# Side-chain replacements in a minibinder against a ubiquinol-cytochrome c chaperone domain

The surface covered by the starting binder is largely helical, with exposed nonpolar side chains bordered by polar and charged ones. It belongs to a ubiquinol-cytochrome c chaperone domain-containing protein from Alphaproteobacteria, which the 86-residue minibinder meets mainly through its first helix.

Target sequence: MKALLKILGFNRADPAAERLYATAVATARREDHFTQMGVPDTVDGRFDMISLVTALLNRRIGMANPKHVLRIQSLAQELFDVMFADMDVNLRELGVSDEGMKHRIKPMAGAHLGRVKAYADALAPVDEDERLKRLTDALVRNVYRAQEDTSGAHALALRAIDLSLELDGATDDEILSGRFVFSTPEIRADEEGEHV

Starting binder sequence: MILEKIKLEFFMYNLGTQLTYYAEIYKNDPGDTYKILKELLEEDKDVGDKFKKSSEDEIDKKLAKIFKKNVKLMRKEYGDEDEDYF

Predicted structure:
Amino acid sequence: MKALLKILGFNRADPAAERLYATAVATARREDHFTQMGVPDTVDGRFDMISLVTALLNRRIGMANPKHVLRIQSLAQELFDVMFADMDVNLRELGVSDEGMKHRIKPMAGAHLGRVKAYADALAPVDEDERLKRLTDALVRNVYRAQEDTSGAHALALRAIDLSLELDGATDDEILSGRFVFSTPEIRADEEGEHV
Amino acid sequence: MILEKIKLEFFMYNLGTQLTYYAEIYKNDPGDTYKILKELLEEDKDVGDKFKKSSEDEIDKKLAKIFKKNVKLMRKEYGDEDEDYF
Repeated sequence: MKALLKILGFNRADPAAERLYATAVATARREDHFTQMGVPDTVDGRFDMISLVTALLNRRIGMANPKHVLRIQSLAQELFDVMFADMDVNLRELGVSDEGMKHRIKPMAGAHLGRVKAYADALAPVDEDERLKRLTDALVRNVYRAQEDTSGAHALALRAIDLSLELDGATDDEILSGRFVFSTPEIRADEEGEHV
Repeated sequence: MILEKIKLEFFMYNLGTQLTYYAEIYKNDPGDTYKILKELLEEDKDVGDKFKKSSEDEIDKKLAKIFKKNVKLMRKEYGDEDEDYF
């Protein structure tokens, strides 16, 4: 019962999950996703980016050595809990009532579960071109949604693959202890100039 | 909380994909992968008993179904070594 209770979120406040969520949020909020890649800078677009990066974390956690199966499962569940506790806080700060919360949070959690599956499936092919194509298609559906201009989705897919490679490079101990932190890309000063 | 069903579905998805992934790692020994995971899950007696005895609960039934599906896949991919695993 103890492990299942932890997995279902009855024992909260795992510092590792909080640290992983913090680096995921910081990564998702990088301005170039919105200014250069065309991700909508809306409540939905911000959620979609957090959902993407936490889905990549979930995938990496699940690929850790099987001897850690109980820790893998509890950490993945606690990451989900931290994420949706944060969503609850954000919506309450926007004035959403307890009744409105049910109508907002439940669809968001269902969408996130679908994206965890979709992004993992897109990343499964060994062939790099197929992986990039499938991930681009998944991002068009889940991040760009009904937008007419989805040209930034290819660049976002490349970003997501780079993030996945950072995760692959981390040790299981770094991931399972929550000590992993995504790299911060440098902003190129020579790209500040106007050309068009 | 209002997310209890989705959280269980999330748990069951992650466990199912891990069983499939671990079976691929141990290509020629799916029984050992299953035994390792079963033993680790049964180290928590309450969880283990819930898998075996109280699978009438929708939560337990879904988890047991994921286990049985993955073991069938392992038997199909690597041959049927022992039907008594179930």

All structures and outcomes described here are computed from predicted complexes, and none is measured. Each trial is compared with its parent, the best design up to that point. Replacements are always in the binder.

## Trial 1: N14R/L15M/Q18A

N14R/L15M/Q18A is expected to lower affinity for the target, so the starting design remains the parent. In its first helix, N14 hydrogen-bonds to target N58, L15 rests on target Q73, and Q18 touches target I72 while hydrogen-bonding to Q73. The variant cannot be placed reliably. Alanine cannot make that hydrogen bond and arginine is much longer than asparagine, so either could contribute.

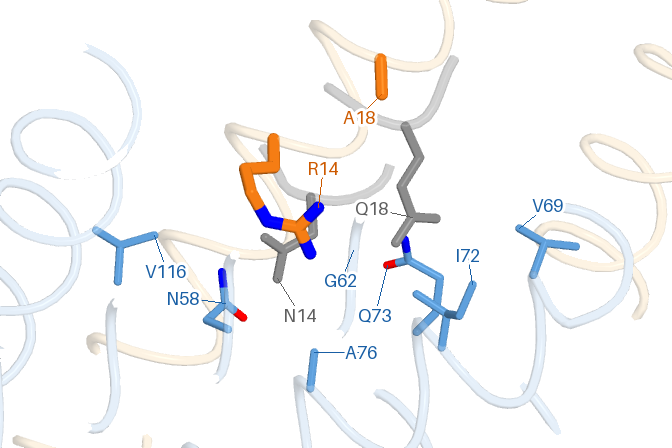
N14R and Q18A laid onto the parent's pose near target N58, I72 and Q73, with old side chains gray, new ones orange and target residues blue. Throughout, dashed lines are the polar contacts of just the one model drawn; the text follows the consensus of the predictions, so the two can differ.

## Trial 2: F10L/Y22E

F10L/Y22E can be regarded as a predicted upgrade to binding, and it becomes the parent. Binder F10 touches target N58, A76, Q77, F80, L113 and V116, whereas leucine keeps only F80 and L113. Position 22 stays against target P66. Binder I6 now reaches target L113, and binder Y26 reaches target N65. The smaller leucine may let the helix settle better, although its effect is not separated from that of Y22E.

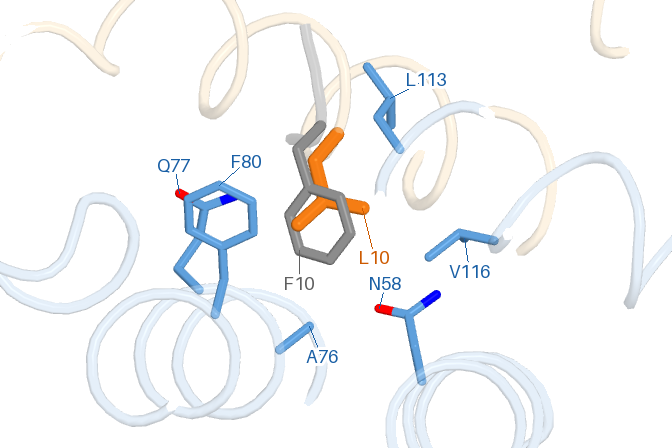
F10L beside target F80, L113 and V116.

## Trial 3: N14S/T17L/Q18L/Y26V

Against the target, N14S/T17L/Q18L/Y26V is predicted to perform far worse than the parent and is set aside. In the parent, N14 bonds to target N58, T17 grazes G62, Q18 lies on P66 and I72, and Y26 covers N65 and P66. No dependable model of the new complex emerges. Serine and valine may be too short to preserve the contacts they inherit.

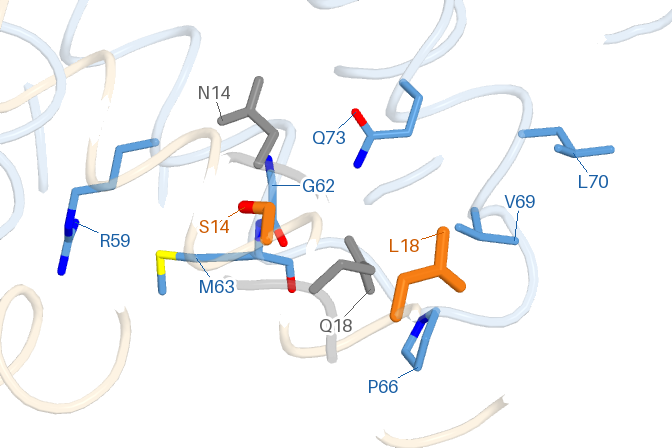
Q18L and N14S laid onto the parent's pose, with target G62, P66 and Q73.

## Trial 4: I2R/I6T/Q18R/L41V

With I2R/I6T/Q18R/L41V, predicted binding is greatly weakened, and the parent stays. Binder I6 normally sits on target F80, A109 and L113, a nonpolar patch that probably suits threonine less well. The arginines bring positive charge to positions beside target K102 and K106 (position 2) and P66 and I72 (position 18). L41, in the second helix, only brushes target L4. With the variant's placement uncertain, the cause remains open.

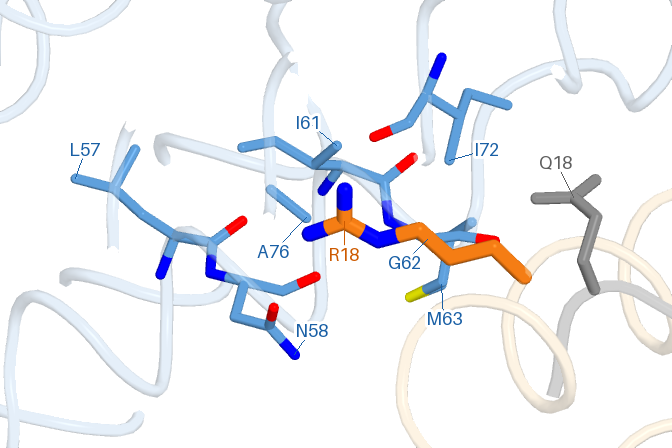
Q18R laid onto the parent's pose near target N58, M63 and I72.

## Trial 5: Y21F/E22A

Under Y21F/E22A, predicted binding holds steady, and the parent is retained. Binder Y21 lies on target G62 and M63; phenylalanine keeps M63 and adds A64 and P66. Alanine at 22 still touches target P66, as binder I25 now does, while binder I2 and Y26 lose target K102 and N65, respectively. Neither the hydroxyl at 21 nor the charge at 22 appears essential here.

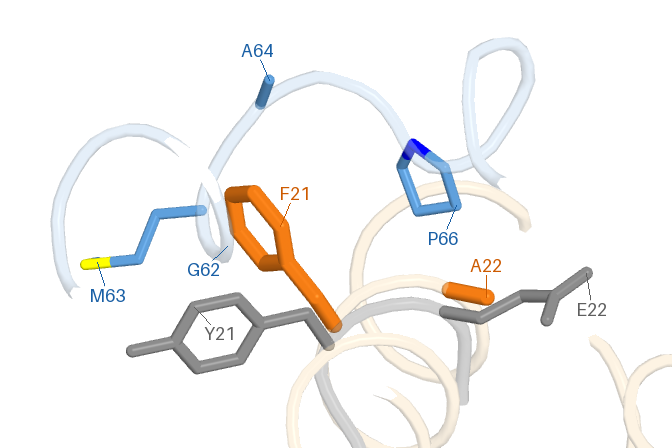
Y21F and E22A beside target M63, A64 and P66.

## Trial 6: I2P/E9G/Y26P

In the modelled complex, I2P/E9G/Y26P binds far less favorably than the parent and is discarded. The original side chains touch target K102 and K106 (I2), L113 (E9), and N65 and P66 (Y26), but the variant has no trustworthy binding position. Glycine and proline both tend to destabilize helices, so their arrival at 9 and 26 may undermine the first helix itself.

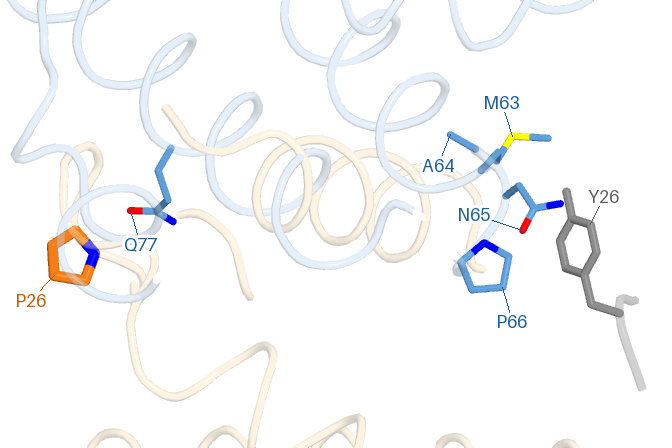
Y26P laid onto the parent's pose near target N65 and P66.

## Trial 7: K7Y/Q18W

K7Y/Q18W is expected to lower affinity sharply and is not kept. Binder K7 forms a salt bridge with target D81, hydrogen-bonds to the backbone of target L8 and lies along Q77 and F80. Tyrosine cannot supply the charge, and tryptophan at 18 may be too bulky beside target P66 and I72. Both are inferences, since the variant's complex is not reliably predicted.

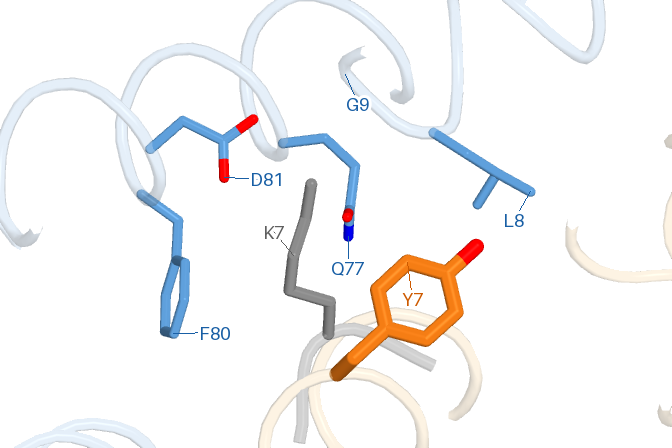
K7Y laid onto the parent's pose among target Q77, F80 and D81.

## Trial 8: D46K/K61R/E83I

D46K/K61R/E83I amounts to a large predicted upgrade to binding and becomes the parent. None of the original residues, in the second helix, third helix and final loop respectively, holds a stable target contact. Afterwards K46 still has none, R61 grazes target A3, and I83 grazes target H68 and D173.

The binder also shifts on the target. Its E4 hydrogen-bonds to the backbone of target M1, and its K7 and L8 close against that residue, while Y26 leaves target N65 and P66. The replacements' own light contacts do not explain the gain, which may come from this repositioning.

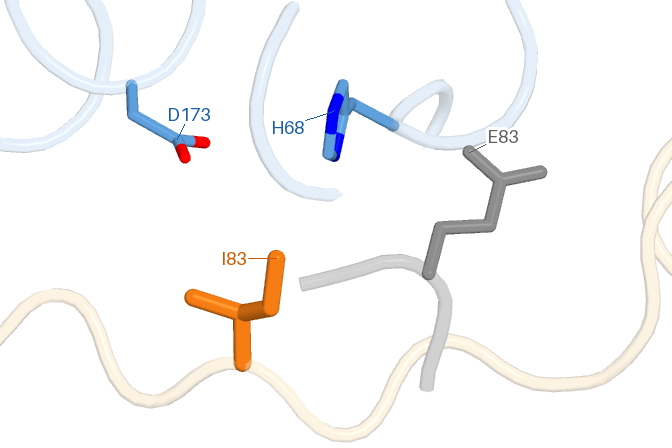
E83I near target H68 and D173, with the old binder laid onto the new pose.

## Trial 9: L3Y/L8I/F11Q/F86D

Against the target, L3Y/L8I/F11Q/F86D is predicted to fare far worse than the parent, which stays. Binder L3 nestles among target F80, F84, I105, K106 and A109, where tyrosine may not fit. F11 covers target L4, Q73 and Q77, and glutamine removes its ring. Binder L8 touches target M1, and F86 skims target D14 and P15. No reliable arrangement is found, and no single replacement can be blamed.

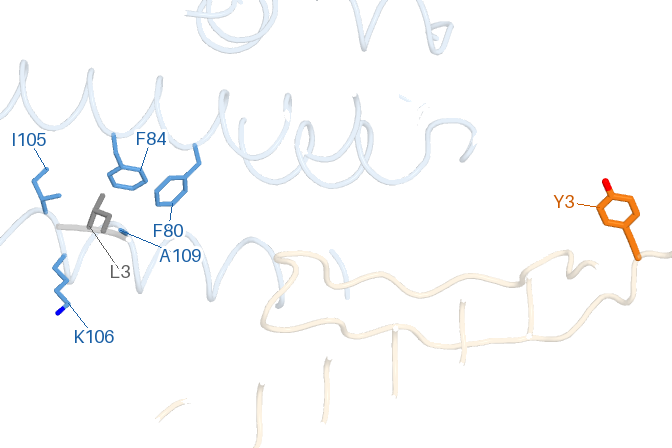
L3Y laid onto the parent's pose among target F80, F84 and I105.

## Trial 10: L3I/E81K

With L3I/E81K, predicted binding is essentially unchanged, and the parent is retained. Isoleucine keeps leucine's contacts with target F80, F84, I105 and A109, losing only K106, which suggests that the pocket accepts a similarly sized aliphatic group. In the final loop, lysine gives up the hydrogen bond from E81 to target H68, while binder N14 gains a backbone hydrogen bond with target Q73.

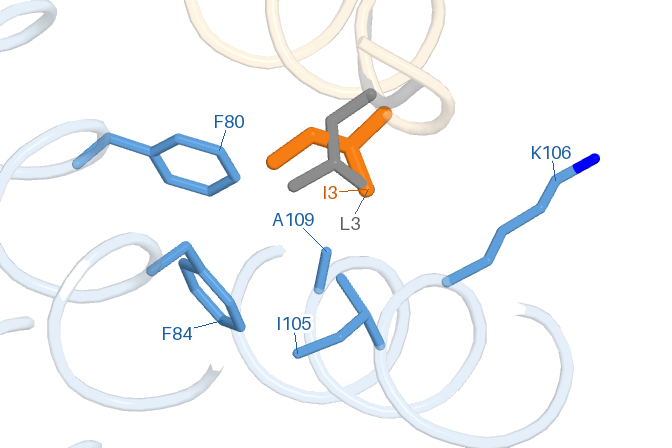
L3I among target F80, F84, I105 and A109.

## Trial 11: E9L/R61Q/A64L/F67Y

Under E9L/R61Q/A64L/F67Y, predicted binding deteriorates severely, and the variant is dropped. Leucine at 9 cannot keep the salt bridge to target K117. In the third helix, R61 only brushes target A3, but A64 sits against target A3 and L4, where leucine may be crowded. F67Y adds a hydroxyl to a ring surrounded by target L4, I7, L8, V69, L70 and Q73, a mostly nonpolar setting. The model is too uncertain to distinguish these possibilities.

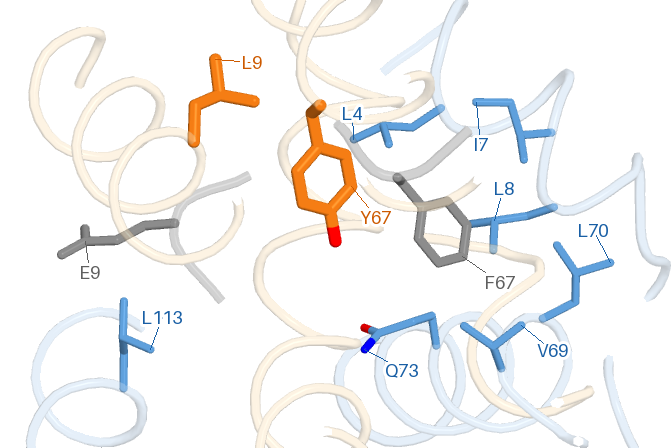
F67Y and E9L laid onto the parent's pose, with target I7, V69, L70 and L113.

## Trial 12: E4M/Q18L/L63F

In the modelled complex, E4M/Q18L/L63F binds much less favorably than the parent and is set aside. Leucine at 18 trades a hydrogen bond to target Q73 for packing on P66, V69 and I72. Methionine at 4 loses the bond to the backbone of target M1, and phenylalanine at 63 loses target L4. Binder K7 and A64 also let go of the target's first residues, so a loosened hold on that segment is a plausible cause.

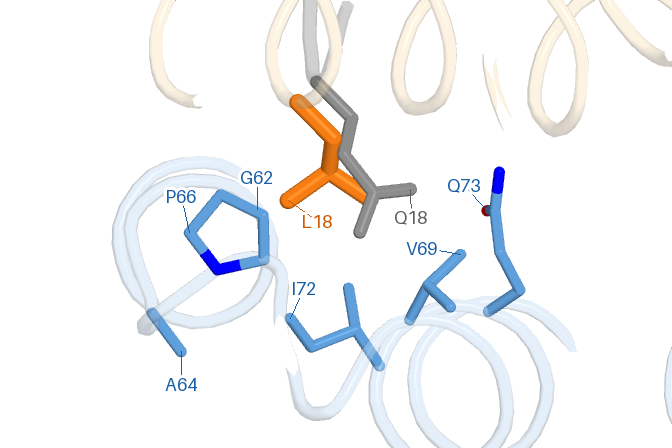
Q18L beside target P66, V69 and I72.

## Trial 13: Q18M/E22Y/D44N/D82F

Q18M/E22Y/D44N/D82F is expected to raise affinity and becomes the parent. Methionine exchanges the hydrogen bond to target Q73 for packing on V69, I72 and Q73. The restored Y22 spans target P66 and V69, and position 44 stays clear of the target. In the final loop, where D82 has no stable contact, phenylalanine lies on target K67, V69 and L70. Binder I83 gains a main-chain hydrogen bond with target K67, and binder Y78 reaches target N65. Fuller burial of target V69 may underlie the shared gain.

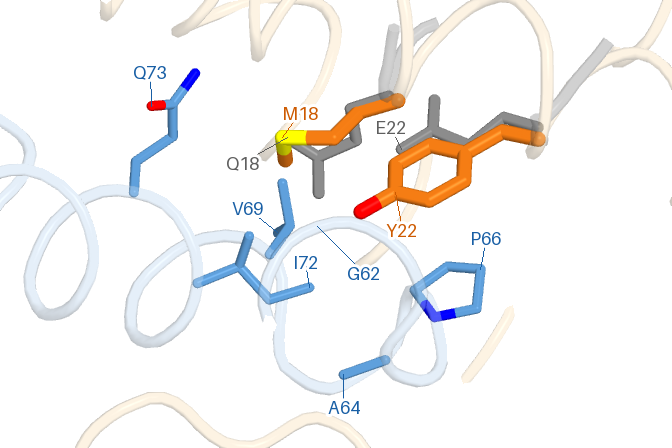
Q18M and E22Y beside target P66, V69 and I72.

## Trial 14: D60E/N70L

D60E/N70L is best read as neutral for predicted binding, and the parent stays. Binder D60 hydrogen-bonds to the backbone of target K2, A3 and L4, and the longer glutamate adds M1. Leucine at 70 rests on target V69, which asparagine only grazes. These gains may be offset as binder A64 loses target A3 and L4, and binder V71 loses V69.

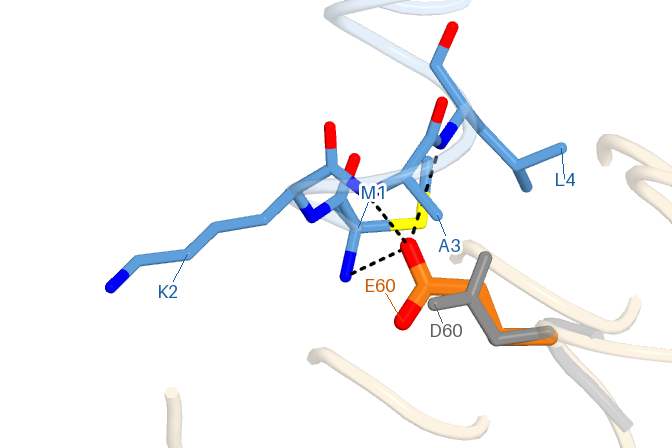
D60E beside target M1, K2, A3 and L4.

## Trial 15: Y13L/Y22F/I25N/D60E

Against the target, Y13L/Y22F/I25N/D60E is predicted to perform far worse than the parent and is not kept. Position 13 loses target V116, position 22 loses V69, and position 25 loses P66. Binder L3 also leaves target F84, L63 leaves target L4, and the salt bridge from E9 to target K117 disappears. E60 makes the same contacts as in the neutral trial 14, so suspicion falls on the first-helix replacements.

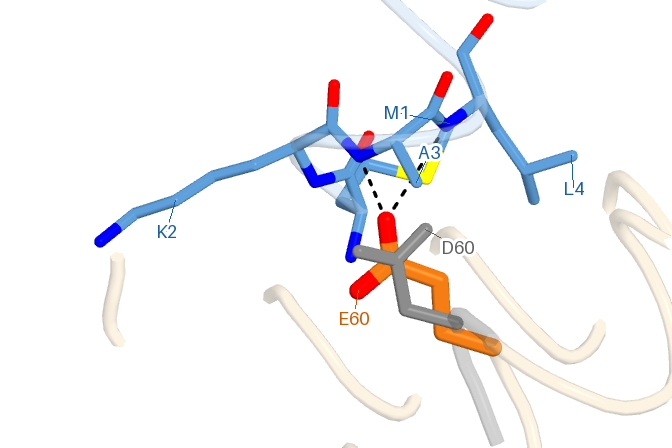
D60E with target M1, K2, A3 and L4.

## Trial 16: Y22W/I25V/F82K

With Y22W/I25V/F82K, predicted binding is weakened, and the parent stands. Tryptophan keeps target P66 but misses V69, and the shorter valine no longer reaches P66. Lysine at 82 merely brushes the like-charged target K67, giving up the ring's contacts with V69 and L70. Binder Y21 and Y78 lose contacts nearby, consistent with a general loosening around this target loop.

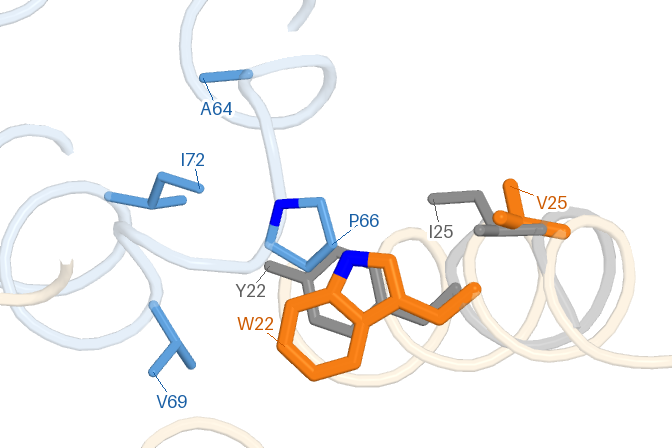
Y22W and I25V near target P66 and V69.

## The resulting design

The best design is that of trial 13, which is predicted to bind far better than the start, with a confidently modelled interface. It carries F10L/Q18M/D44N/D46K/K61R/D82F/E83I, with position 22 back at tyrosine.

Final binder sequence: MILEKIKLELFMYNLGTMLTYYAEIYKNDPGDTYKILKELLEENKKVGDKFKKSSEDEIDRKLAKIFKKNVKLMRKEYGDEFIDYF

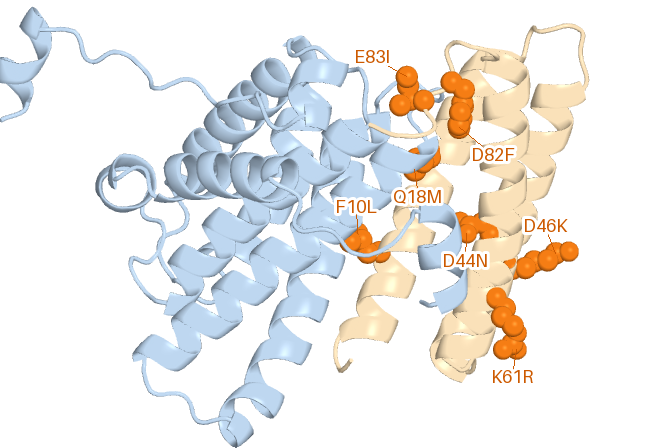
The final complex, with the target pale blue, the binder pale orange and side chains that differ from the start as orange spheres.

## What the target asks of a binder

Because every trial combines replacements, preferences at single positions are provisional. Along the first helix, the predictions favor aliphatic residues at binder positions 3, 6 and 10 against the patch around target F80, with aromatic rings at 11 and 13. Beside these, binder K7 and E9 complement target D81 and K117, and N14 bonds to target N58.

At the target's N-terminus, the favored designs keep acidic residues at binder positions 4 and 60 for backbone hydrogen bonds, together with L63 and a small A64. Around target P66, V69 and L70, they offer largely nonpolar cover from binder M18, Y22, I25, F67 and F82.

The predictions argue against glycine or proline in the first helix, larger or more polar residues in the nonpolar pockets, and removal of the salt bridges. Added contacts alone are not enough, since variants that gain them at one site while losing them at another can be predicted to bind no better, or much worse.